# Fitting a nanobody to Vibrio TusB

This site on the Vibrio sulfur relay protein TusB poses a mixed chemical problem. Acidic side chains and exposed backbone groups need polar partners, while the leucine, isoleucine and methionine beside them invite nonpolar packing.

Target sequence: MLHIIKTIDAIEDSLLFSHLDDQFILVEDAVYGLISQKVLNGPIKDHLDHCYALAQDVQARGLDVQSIFKSQLVDFDAFVGLTEMHIQTMTWE

Starting nanobody: DVQLQASGGGSVQAGGSLRLSCVASQNILDFRAMGWYRQVPGSQRERVALIIDDETIYAGSVEGRFTISRDNAKNSIYLQMNNLKPEDSAVYYCRATNFLIYWGQGTQVTVSS

In silico complex, binder last:
Amino acid sequence: MLHIIKTIDAIEDSLLFSHLDDQFILVEDAVYGLISQKVLNGPIKDHLDHCYALAQDVQARGLDVQSIFKSQLVDFDAFVGLTEMHIQTMTWE
Amino acid sequence: DVQLQASGGGSVQAGGSLRLSCVASQNILDFRAMGWYRQVPGSQRERVALIIDDETIYAGSVEGRFTISRDNAKNSIYLQMNNLKPEDSAVYYCRATNFLIYWGQGTQVTVSS
Repeated sequence: MLHIIKTIDAIEDSLLFSHLDDQFILVEDAVYGLISQKVLNGPIKDHLDHCYALAQDVQARGLDVQSIFKSQLVDFDAFVGLTEMHIQTMTWE
Repeated sequence: DVQLQASGGGSVQAGGSLRLSCVASQNILDFRAMGWYRQVPGSQRERVALIIDDETIYAGSVEGRFTISRDNAKNSIYLQMNNLKPEDSAVYYCRATNFLIYWGQGTQVTVSS
């Protein structure tokens, strides 16, 4: 299952609801979570290898993310590919 | 089709060392992340160590004792486990990700007191 997370407030609940075989992408204002100490000290630490972020949304907000997240930034083409690979998607607002 | 082959488990006394290996069927530079998880019966798999690009992350319970490494020429990652404790006893799984999630078969690690 792919989780599309649109808000910073939805990050913790989506990760706690999920399975280790699920995939996650932060879009829109959820990308502010990548510079939030509260978010980075929460459950996201156990999901770093399967939690992505839309590069365009990070760039549009001028965010300087830690190096560990740079390989987890994906462009629109990769985001479309990620959505096509999963049978089910869930959107969190 | 991606295959991950984990090996190097076994039995050791507390304070001992083991080295786990995971060999991938494809070039490991194609993965965004690789790492090790472990599981004791009745529990969820827990993260032990990850490599994401050139960054490493460890579970707090193993930090300073375990070292994850990568050998691109051998398409392999390793977990060097030093100063092993009975609570480190588990089945250890290799994992790789690139928009899909791939697991190796488990290798048993048993640490006796």

Every structure and effect described here comes from a computed prediction, not a measurement. Numbering is sequential along each chain, with no antibody scheme, and CDR1 to CDR3 are the binder's variable loops. Each trial makes one mutation in the baseline, the best design so far.

## F99W

Q: What does F99W in CDR3 do to binding?

A: It weakens predicted binding. Phenylalanine rests against target Y52, V74, A78, L82 and M85, with backbone hydrogen bonds to Q23 and Y52. Tryptophan loses L82, and the bond to Y52 passes to binder N98, suggesting that the larger ring shifts the loop.

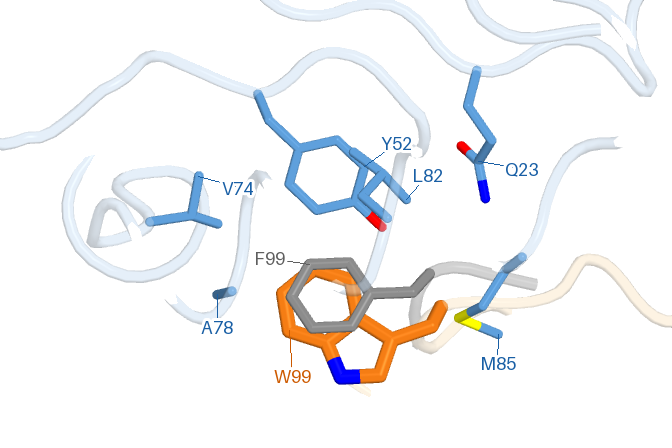
F99W, with the old side chain gray, the new one orange, and target Q23, Y52, V74, A78, L82 and M85 blue. These views use one predicted model apiece and draw its polar contacts as dashes; only those that persist from model to model count as bonds in the text.

## L100I

Q: Is L100I in CDR3 predicted to improve on the baseline?

A: No, the two are roughly equal. Leucine lies against target M85, whereas isoleucine only grazes M85 and Q23, so that packing seems to matter little. Leucine stays.

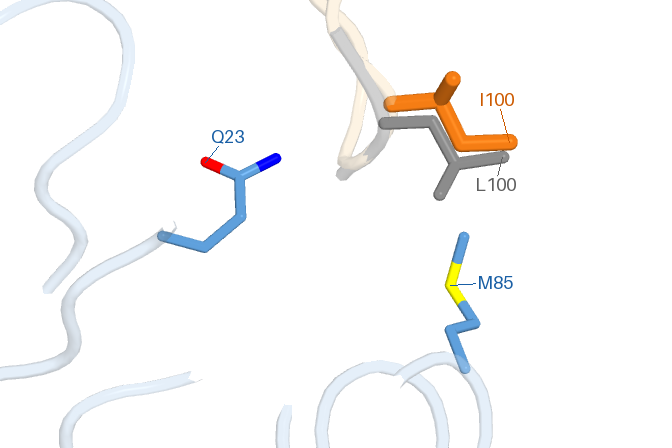
L100I beside target Q23 and M85.

## I57T

Q: Does I57T in CDR2 tend to improve or spoil binding?

A: It is predicted to improve it. Isoleucine touches target L48 and I68, while threonine keeps only I68. A smaller, more polar residue may suit this spot, though the contacts alone do not explain the gain. I57T joins the baseline.

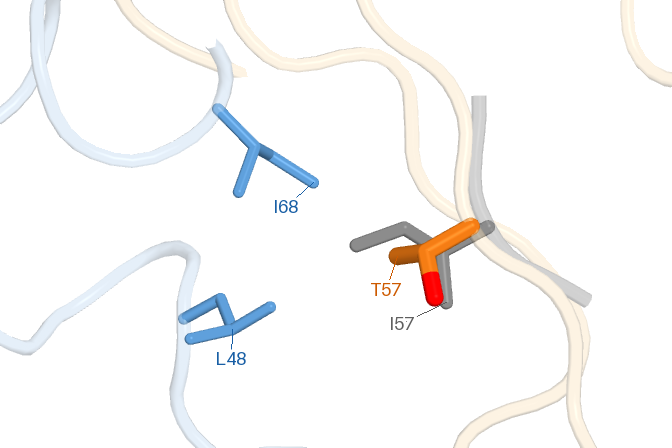
I57T with target L48 and I68.

## I52Y

Q: Suppose I52Y goes into CDR2. Would that be an upgrade?

A: No, a large predicted downgrade. Isoleucine nestles among target L48, I68 and Q72. Tyrosine gives up I68 and Q72, leans on L48 and D49, and hydrogen-bonds to the L48 backbone. Binder R32 gains contacts, but binder A33 and Y37 lose theirs, so the bulky ring probably disturbs the surrounding fit.

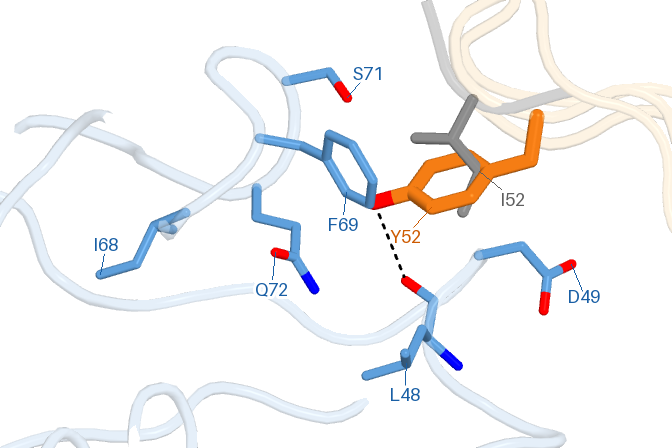
I52Y among target L48, D49, I68 and Q72.

## I52T

Q: What does I52T do to binding?

A: It sharply weakens predicted binding, and the complex cannot be modelled reliably. Threonine may be too small and polar to replace isoleucine against target L48, I68 and Q72. Together with tyrosine, it suggests a need for a medium-sized nonpolar side chain.

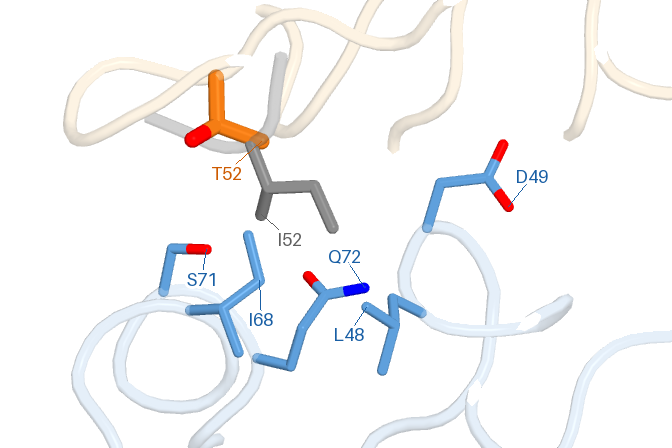
I52T near target L48, I68 and Q72.

## D53L

Q: Is D53L in CDR2 predicted to be an improvement?

A: No, it comes out about level. Leucine touches target S71 as aspartate does. Binder R32 adds a hydrogen bond to the target's L73 backbone, and binder T97 settles against target D49, without evident benefit. The baseline keeps aspartate.

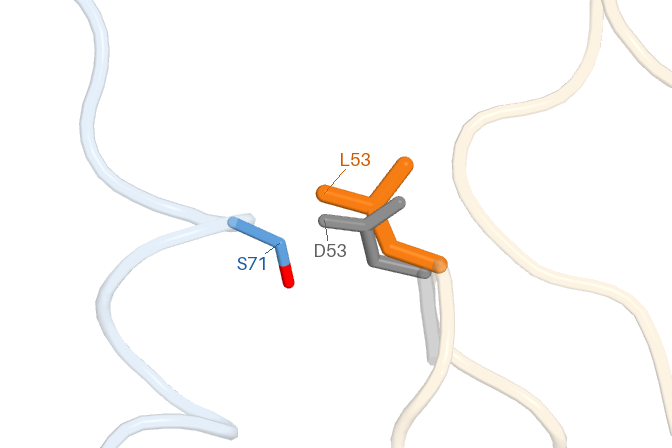
D53L next to target S71.

## A33V

Q: Does A33V in CDR1 improve binding or spoil it?

A: It is expected to spoil it badly. Alanine sits against target D49, where there may be no room for valine's branch. The variant's placement is too uncertain to confirm this.

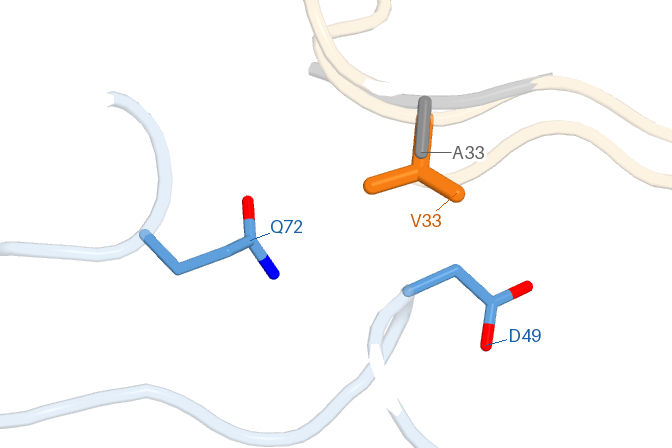
A33V laid onto the earlier design's pose, with target D49 and Q72.

## L100I with T57 in place

Q: Suppose L100I is made in the baseline that now carries T57. Would that be an upgrade?

A: No, the prediction is again a wash. Packing against target M85 once more gives way to glancing contact with Q23 and M85, and leucine is retained.

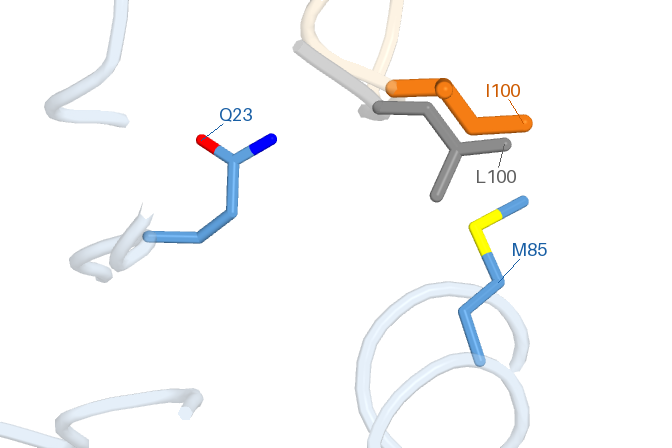
L100I with target Q23 and M85.

## L100N

Q: What does L100N do to binding?

A: Nothing notable; predicted binding holds steady. Asparagine only brushes target Q23 and M85, while binder T97 gains packing against target D49. Since even a polar residue is tolerated, leucine's contact with M85 looks dispensable. The baseline is unchanged.

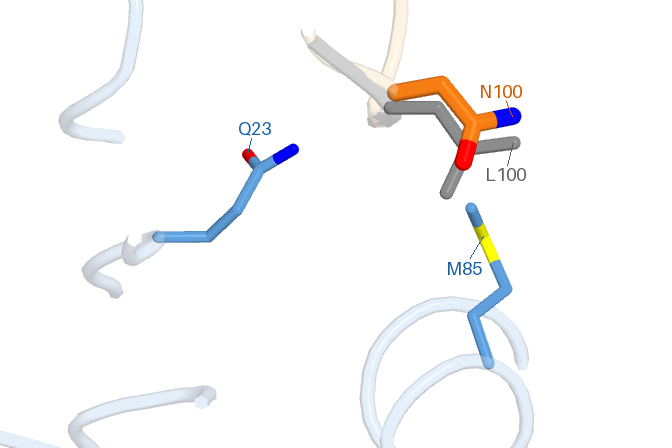
L100N beside target Q23 and M85.

## A33Y

Q: Is A33Y predicted to improve on the baseline?

A: No, it is a long step backward, with no dependable bound arrangement. As with valine, the likely cause is crowding where alanine's methyl group meets target D49.

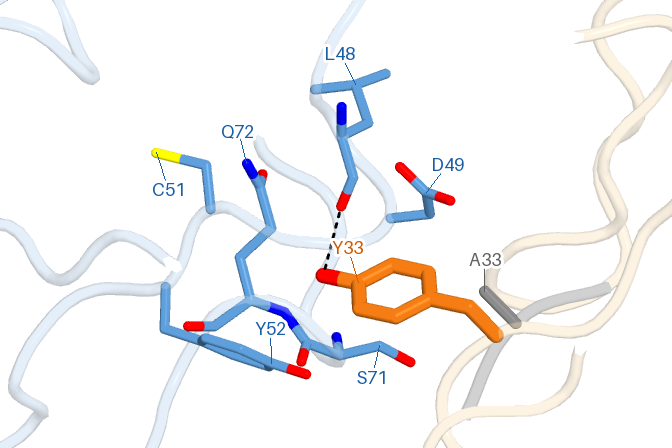
A33Y among target L48, D49, C51, Y52 and Q72.

## R95S

Q: Does R95S in CDR3 tend to help or harm binding?

A: It harms predicted binding severely. Arginine forms a salt bridge with target D49 and a hydrogen bond to the L20 backbone. Serine, short and uncharged, can presumably replace neither, although the variant yields no trustworthy structure to inspect.

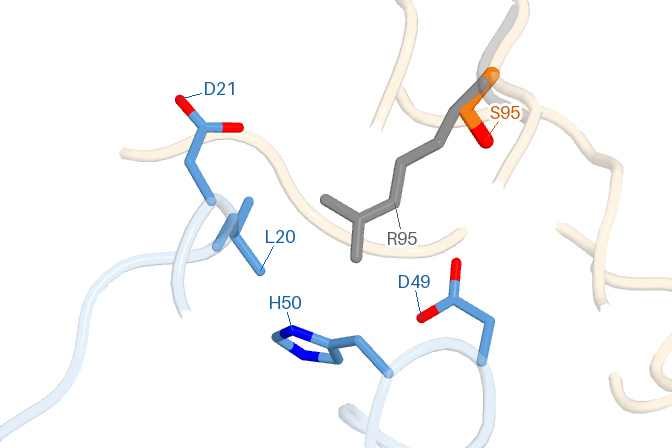
R95S laid onto the earlier design's pose, with target L20, D21, D49 and H50.

## F99L

Q: Suppose F99L is swapped in. Would that be an upgrade?

A: Yes, a predicted upgrade. Leucine lets go of target V74 but keeps the packing against Y52, A78, L82 and M85 and the backbone bonds to Q23 and Y52. Binder T97 now presses against target D49, while binder D53 eases away from target S71. The smaller nonpolar side chain may let the loop seat more comfortably. F99L is carried forward with I57T.

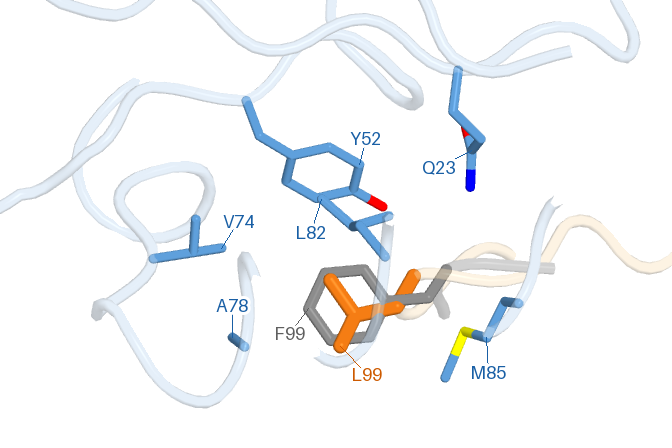
F99L with target Q23, Y52, V74, A78, L82 and M85.

## N98I

Q: What does N98I in CDR3 do to binding?

A: It greatly weakens computed binding and leaves the binder's position uncertain. Asparagine hardly reaches target Y52, so direct contacts do not explain the loss. It may support a loop shape that branched isoleucine adopts poorly.

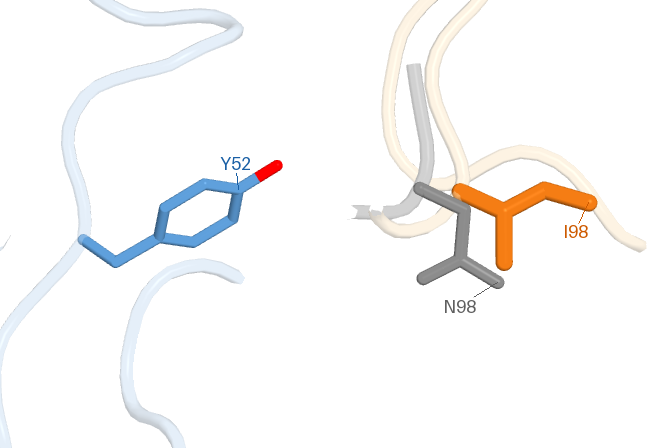
N98I near target Y52.

## A33K

Q: Is A33K predicted to be an improvement?

A: No, a major step backward. Lysine keeps alanine's contact with target D49, reaches target Y52, and hydrogen-bonds to Q72 and the L48 and C51 backbones. Binder D53 and N98 gain hydrogen bonds too. However, binder I52 loses target I68 and Q72, and binder E55 loses its packing against target S67. The new bonds apparently cannot repay the disruption to CDR2.

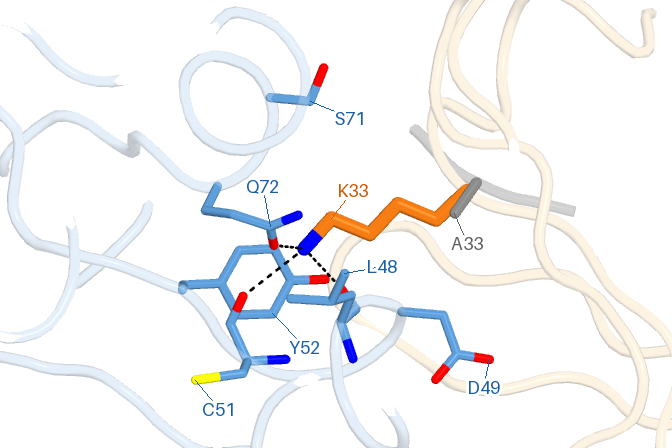
A33K among target L48, D49, C51, Y52 and Q72.

## D53G

Q: Does D53G tend to improve or spoil binding?

A: It improves modelled binding. Aspartate only skims target S71 in this baseline, whereas glycine hydrogen-bonds to it through its own backbone. Leucine also removes the charge, without benefit in an earlier baseline, so glycine's small size and backbone freedom are the likelier explanation. D53G enters the baseline.

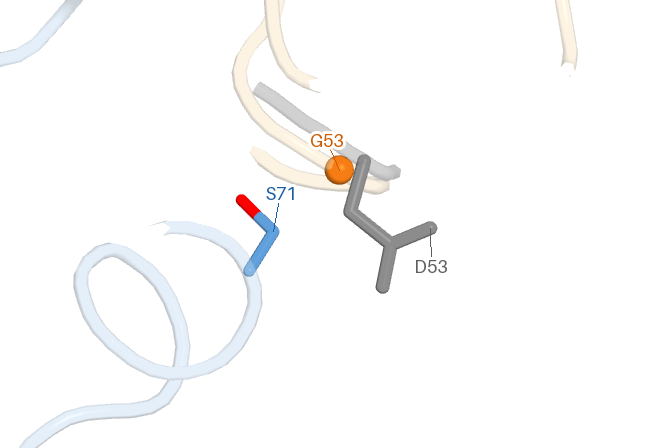
D53G next to target S71.

## L99R

Q: Suppose L99R is swapped in. Would binding be upgraded?

A: No, a downgrade is predicted. Arginine lies along target G81 and M85, abandoning leucine's packing against Y52, A78 and L82. As with tryptophan, the backbone bond to target Y52 moves to binder N98. Binder R32 and R95 gain contacts, but a long, charged side chain seems a poor match for this largely nonpolar patch. Leucine stays.

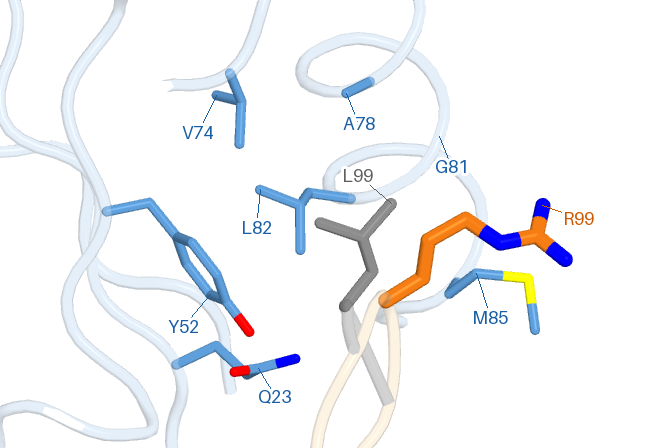
L99R with target Q23, Y52, A78, G81, L82 and M85.

## The final design: I57T/F99L/D53G

The best design carries I57T/F99L/D53G. It is predicted to bind far better than the starting nanobody, and its interface is modelled with confidence.

Final sequence: DVQLQASGGGSVQAGGSLRLSCVASQNILDFRAMGWYRQVPGSQRERVALIIGDETTYAGSVEGRFTISRDNAKNSIYLQMNNLKPEDSAVYYCRATNLLIYWGQGTQVTVSS

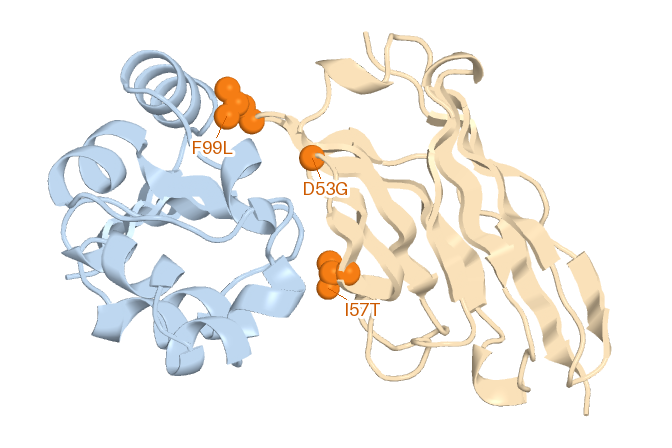
The whole final complex, with the target pale blue, the binder pale orange and the changes I57T/F99L/D53G as orange spheres.

## What this target wants from a binder

Around target D49, the predictions favor a positive partner and a close fit: arginine at binder position 95 for the salt bridge, and alanine at 33. Every larger residue tried at 33 fares far worse. The binder's framework adds polar contacts, untested here, from Y37, R47 and W103 to target D49, D46 and D21, respectively.

On the nonpolar patches, they favor medium-sized aliphatic side chains: binder I52 against target L48 and I68, and binder L99 against target Y52, A78, L82 and M85. Glycine is preferred at binder position 53 and threonine at 57, while 100 accepts leucine, isoleucine or asparagine.

In the binder, the predictions argue against tyrosine or threonine at 52, tryptophan or arginine at 99, serine at 95, and isoleucine in place of N98, despite that residue's slight contact. They also discourage extra hydrogen bonds that come at the cost of existing packing.